User: The target is an anti-sigma factor antagonist from Bacillota.

Target sequence: MFFDARSHKKTPSDRLFRPASATIGINSGLGERMDIQYLRKGQELYLYLSGELDEHSVAALRGRTDALIDENAGLSRAVFNLAGVRFMDSTGIGFLMGRYKKLSRYGIGMALEAPDQNADKILTMSGIYSLMPKV

Starting minibinder sequence: NNDSEIDKEIVRLFRRFIRRFKEIEKQAKKKAKKLGDKEGEKKIEESFNKIFRKLEKELDEIMKE

Computed backbone of the complex, before any changes:
């Protein structure tokens, strides 16, 4: 009945603005680190990626982003924030396109946010912005 | 068949992407050849072949999803 007195302190209310985060330290023993945080705003899911997006991190990142998408019903759009992505190569393009395929099956839109100058260059060259706009 | 059209979109994007990389490779190799830098020419080719193999692998994985 009242086993959890902490629920009465309104703690969740003072955290309404906090991004719910599932920080994923991809510590594979290879020295690579990739973190993901997320925030849901209504029908939009914001995914904040940080670290290096390469062939060592992509498999784990794919699994975690797919799980977050599957756990969030009723999305109209997923926004991938790349501000924390320090390095991205052609593997990163493959990762984003794979998520585009998954989201398109569900009728969910996709957008990219805050790529740095180098990431923006490869994203532009690939033509990917025709499928997922920069917002 | 919506999956088929999505797959065609993705393949067209990757073909365009590979074509632009091949264009960059050609210009880089032309410059190295003009300087007589045979080792640089070979390194350029090897670097771009790695990119093409990665793209092909990623495309294959996407098509299986």
């Amino acid at each position: 009945m009242f086993f959890d007195a902490r629920s009465h302190k309104k703690t969740p209310s003072d955290r309404l603005f906090r991004p719910a985060s599932a920080t994923i330290g991809i510590n594979s023993g290879l020295g690579e680190r990739m973190d993901i945080q997320y925030l849901r705003k209504g029908q939009e899911l914001y995914l904040y990626l940080s670290g290096e997006l390469d062939e060592h991190s992509v498999a784990a990142l794919r699994g975690r982003t797919d799980a977050l998408i599957d756990e969030n019903a009723g999305l109209s759009r997923a926004v991938f924030n790349l501000a924390g992505v320090r390095f991205m190569d052609s593997t990163g393009i493959g990762f984003l396109m794979g998520r585009y395929k998954k989201l398109s099956r569900y009728g969910i839109g996709m957008a990219l946010e805050a790529p740095d100058q180098n990431a923006d260059k490869i994203l532009t060259m690939s033509g990917i912005y025709s499928l997922m706009p920069k917002v | 068949n919506n999956d088929s059209e999505i797959d065609k979109e993705i393949v067209r994007l990757f073909r365009r992407f590979i074509r632009r990389f091949k264009e960059i490779e050609k210009q880089a190799k032309k410059k190295a050849k003009k300087l007589g830098d045979k080792e640089g020419e070979k390194k350029i080719e090897e670097s771009f072949n790695k990119i093409f193999r990665k793209l092909e692998k990623e495309l294959d994985e996407i098509m299986k999803e």

All structures and binding effects here are model predictions, and experiments might show something different.

The first step is F17W. In the binder's first helix, F17 packs against target I93, I122, M125 and S126. Rate the replacement as positive, negative or null for predicted affinity.

Model: Null, most likely, so the starting design remains the reference. W17 keeps target I93, M125 and S126 and trades I122 for S90, while binder I10, L13 and I24 each lose a contact. The larger ring seems to fit, at some cost to its neighbours.

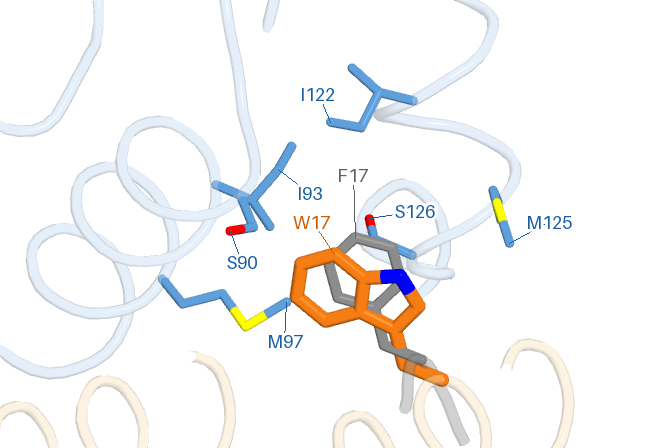
F17W beside target I93, I122, M125 and S126, with the old side chain gray, the new one orange and target residues blue. Here and below, any dashes link polar atoms that lie close in one sampled model; the description keeps to bonds found in a majority of the models.

User: Binder I10, also in the first helix, rests against target M97, Y100 and K101. Classify I10L as affinity-enhancing, affinity-reducing or neutral in the predictions.

Model: Affinity-reducing, as modelled. L10 touches the same residues, though binder L13 loses target S126. The contacts explain little, but leucine branches farther from the backbone and may fit this spot less snugly.

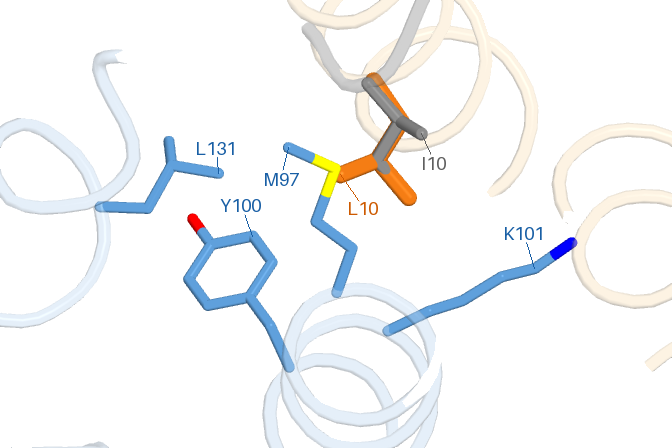
I10L with target M97, Y100 and K101.

User: In the second helix, binder I62 lies on target G94, M97 and G98, with a backbone hydrogen bond to K101. Is I62R predicted to bind better, worse or the same as the reference?

Model: Far worse. The arginine keeps M97 and the backbone bond but leaves both glycines, and its charge sits near the target's own R62. That target residue also loses its salt bridge to binder E65. Charge repulsion and poorer cover of the flat glycine surface probably both contribute.

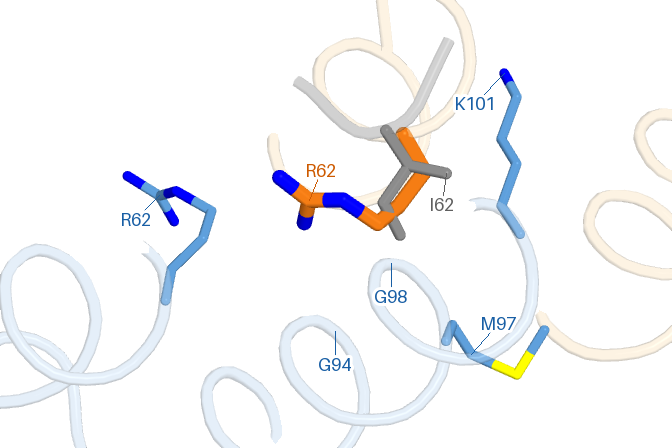
I62R with target R62, G94, M97, G98 and K101.

User: Binder L13, in the first helix, contacts target M97, S126, I128 and L131. How does L13H rate for predicted affinity?

Model: Negative, most likely. H13 forms a hydrogen bond to target S130 but retains only L131 of the old partners, and binder F17 loses target I122. A polar bond apparently cannot make up for lost packing in this largely hydrophobic patch.

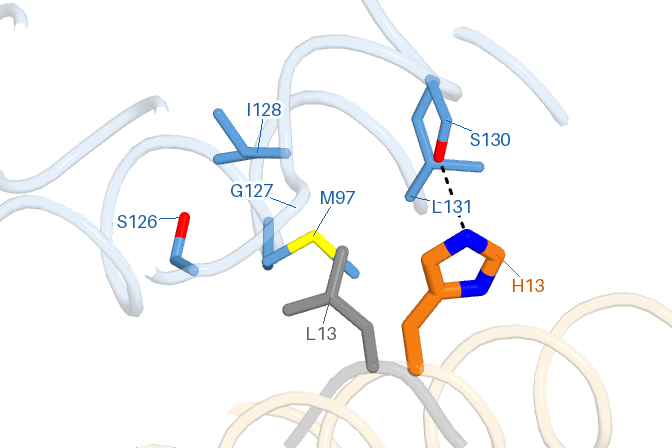
L13H with target M97, S126, I128, S130 and L131.

User: Back at binder I10, against target M97, Y100 and K101, how would you classify I10F?

Model: Strongly affinity-reducing in the prediction. F10 keeps M97 and K101 but loses Y100. Binder D3, I6 and E9 lose contacts with target R105, K101 and Y100 respectively, although the second helix gains some. The ring may be too bulky, displacing the start of the first helix.

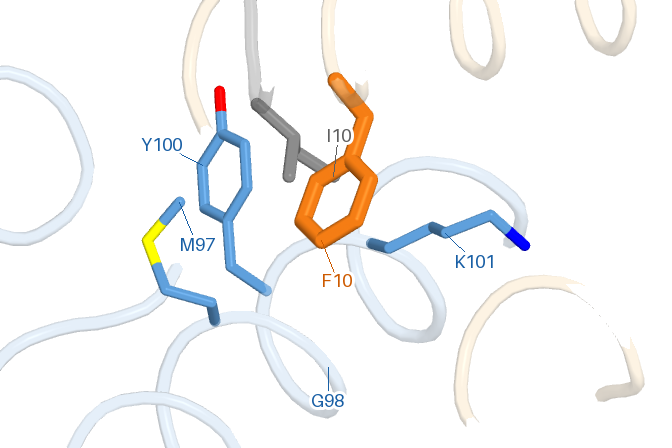
I10F with target M97, G98, Y100 and K101.

User: With I10K at that same site, is predicted binding better, worse or the same?

Model: Far worse. No reliable bound arrangement emerges, so there are no new contacts to describe. Lysine would plausibly bury a positive charge against target M97 and close to the like charge of K101.

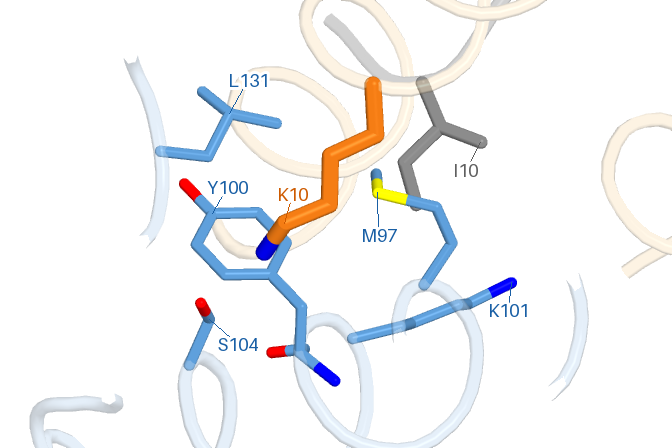
I10K, laid onto the earlier design's pose, with target M97, Y100 and K101.

User: Binder E61, in the second helix, has no consistent contact with the target. Rate E61Y for predicted affinity.

Model: Null, most likely. Y61 leans on target R62, which also gains a salt bridge to binder E58. Meanwhile, binder I10 loses target M97, and L13 loses S126 and I128. Gains at the rim may be offset by losses in the centre.

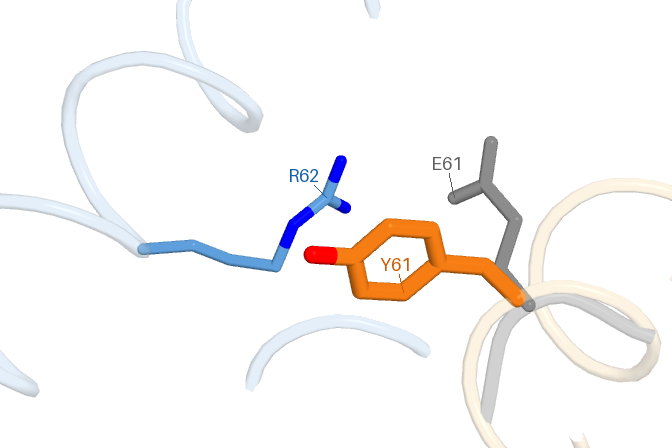
E61Y with target R62.

User: The binder's last residue, E65, forms salt bridges with target R62 and R99 and a backbone hydrogen bond to R105. Is E65S enhancing, reducing or neutral?

Model: Neutral, as computed. Serine keeps the backbone bond and gives up both salt bridges, while binder E58 pairs with target R62. That substitute may compensate, and charge pairs at a flexible chain end often contribute little.

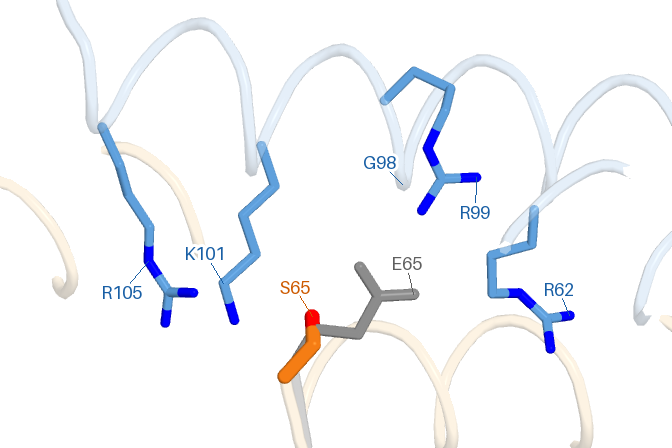
E65S with target R62, R99 and R105.

User: Binder F21, in the first helix, touches target M125. How is F21M expected to compare with the reference?

Model: Better, and F21M becomes the reference. M21 still touches M125, and binder F17 loses target I122, so the contacts do not account for the predicted gain. Flexible methionine may settle against M125 more easily than a rigid ring.

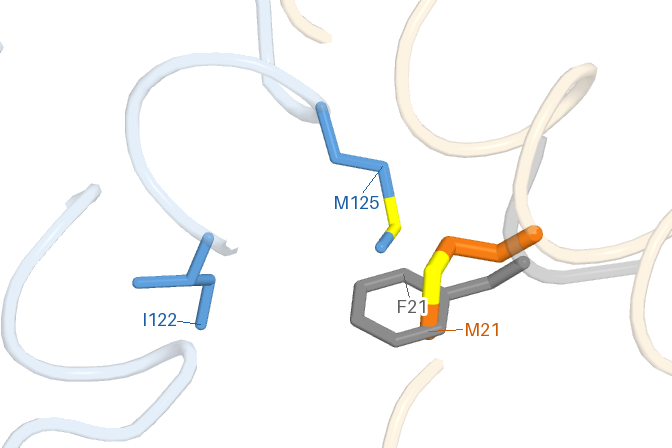
F21M with target I122 and M125.

User: In this reference, binder K54 in the second helix forms salt bridges with target E55 and D89. Is K54R positive, negative or null?

Model: Null for predicted affinity, most likely. R54 pairs with D89 but not E55. Either positive side chain seems adequate beside these acidic loop residues, and K54 stays.

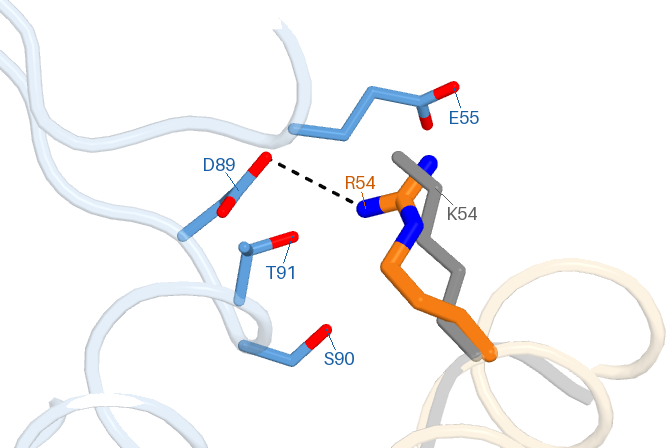
K54R with target E55, D89, S90 and T91.

User: Nearby, binder I51 only grazes target S90. Classify I51M.

Model: Neutral in the prediction. Methionine makes the same marginal contact with S90, so the position probably lies too far toward the edge for this replacement to matter.

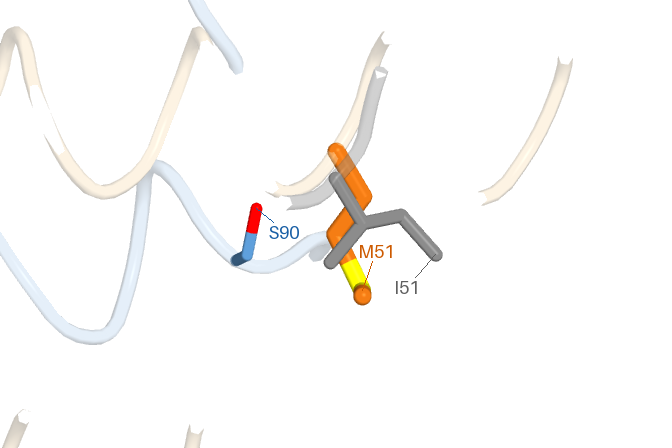
I51M with target S90.

User: Binder D7, early in the first helix, forms a salt bridge with target K101. Is D7N predicted to be better, worse or the same?

Model: About the same. N7 makes a hydrogen bond to K101 instead. A polar partner of similar size appears sufficient, even without the charge.

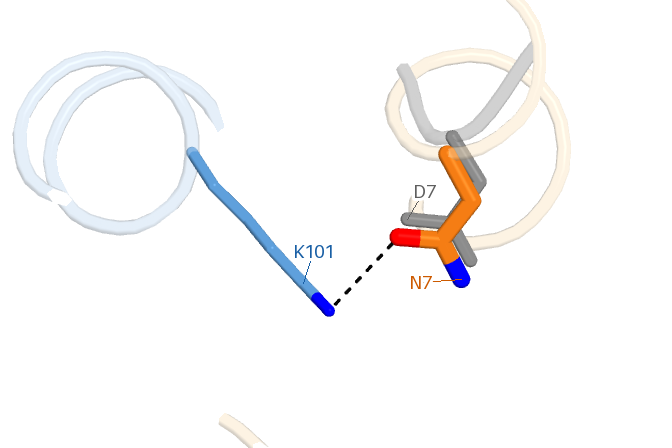
D7N with target K101.

User: One helical turn earlier, binder D3 pairs with target R105 in a salt bridge. Rate D3S for predicted affinity.

Model: Null, most likely. S3 has no lasting contact with the target, and binder L13 loses target I128. The salt bridge seems dispensable, perhaps because water competes for charges so near the chain end.

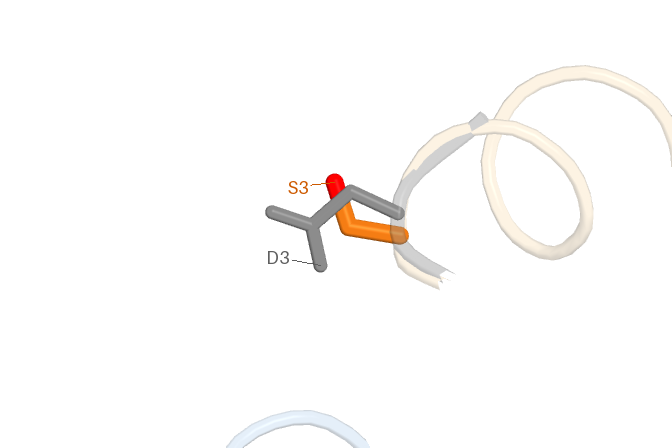
D3S, with the old binder laid onto the new pose and no target residue close enough to draw.

User: Binder I10 still packs against target M97, Y100 and K101. Which class does I10V fall into?

Model: Affinity-reducing, as modelled. V10 keeps M97 and Y100 but not K101. Contacts shift elsewhere too: binder I62 loses target M97, and K54 exchanges its salt bridge with D89 for packing on E55 and T91. Valine shares isoleucine's branching but is a carbon shorter. Taken with leucine, phenylalanine and lysine, this suggests a site sensitive to both size and shape.

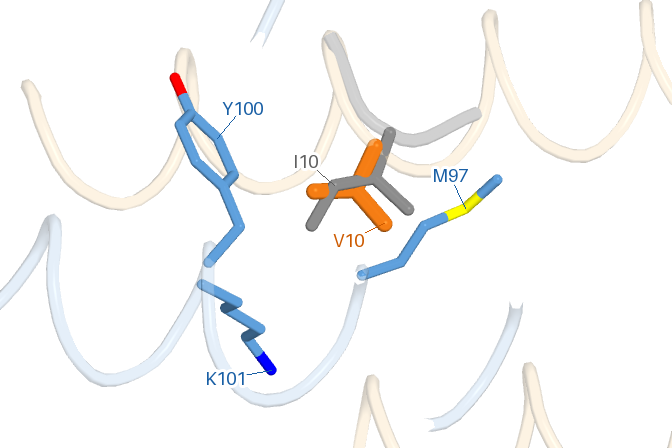
I10V with target M97, Y100 and K101.

User: Binder F17 now contacts target I93, M125 and S126. Is F17H expected to bind better, worse or the same?

Model: Worse. H17 holds only S126, though binder K54 picks up target T91. The smaller, more polar ring is probably a poor partner for hydrophobic I93 and M125.

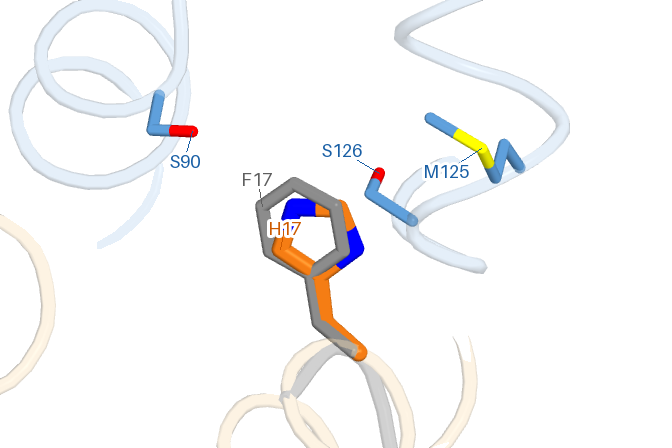
F17H, with the old binder laid onto the new pose, beside target S90, M125 and S126.

User: Against those same target residues, how does F17Y rate?

Model: Null for predicted affinity, most likely. Y17 preserves the contacts with I93, M125 and S126. Since tryptophan is also tolerated and histidine is not, the site seems to need a large, mostly nonpolar ring.

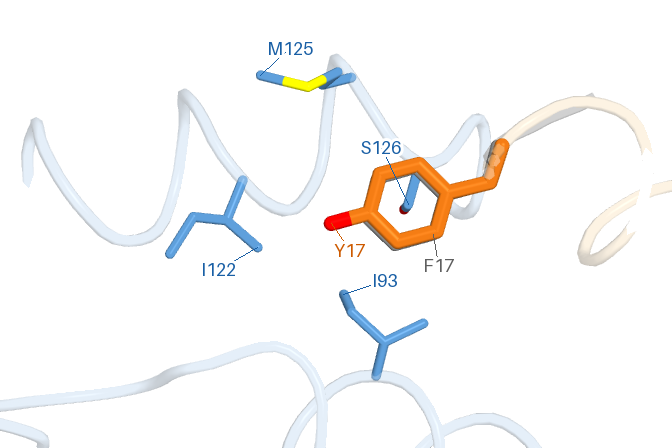
F17Y with target I93, I122, M125 and S126.

User: Binder L13 sits among target M97, S126, I128 and L131. Classify L13F.

Model: Affinity-enhancing in the prediction, so it joins F21M in the reference. F13 keeps all the old partners and adds target I93 and G127. Binder R20 gains a hydrogen bond to the backbone of target S126, D7 pairs with R105, and I62 packs against K101, while I10 loses Y100. The ring likely fills the hydrophobic patch better than leucine, without histidine's polarity.

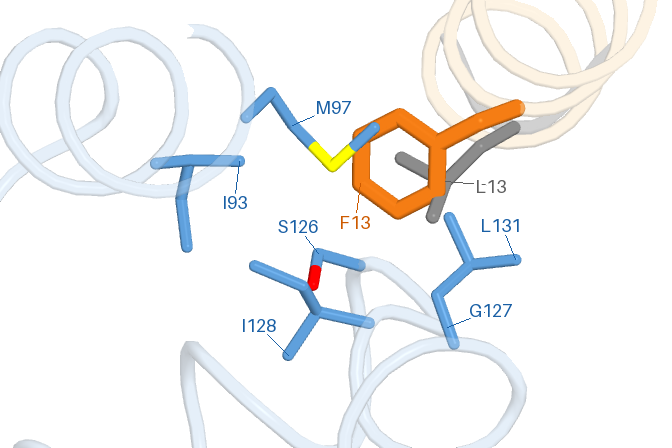
L13F with target I93, M97, S126, G127, I128 and L131.

User: Which design is best overall, and what does this target want from a binder?

Model: The best is L13F/F21M, predicted to bind far better than the start, with a confidently modelled interface.

Its sequence: NNDSEIDKEIVRFFRRFIRRMKEIEKQAKKKAKKLGDKEGEKKIEESFNKIFRKLEKELDEIMKE

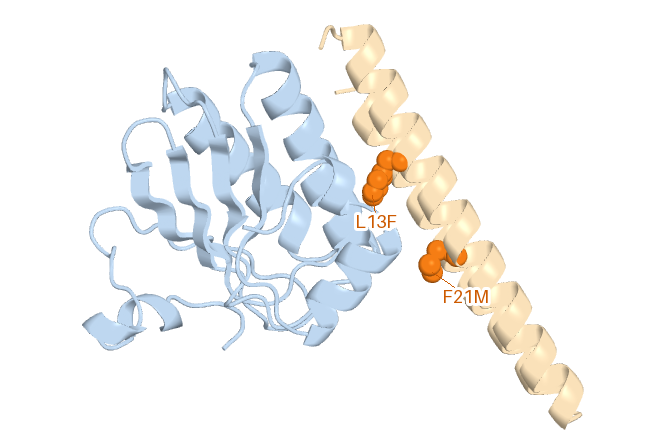
The whole final complex, with the target pale blue, the binder pale orange and the changed side chains as orange spheres.

The predictions favor a well-fitted hydrophobic face on the binder's first helix, covering target I93, M97, M125, I128 and L131. That means isoleucine at binder position 10, phenylalanine at 13, a large aromatic ring at 17 and methionine over phenylalanine at 21. On the second helix, they favor keeping I62 across target G94, M97 and G98.

The rim looks more forgiving: single replacements at binder positions 3, 7, 51, 54, 61 and 65 leave predicted affinity about level, even when salt bridges disappear. The changes to avoid, by these predictions, are positive charge at 10 or 62, histidine at 13 or 17, and even closely related hydrophobic substitutes for I10.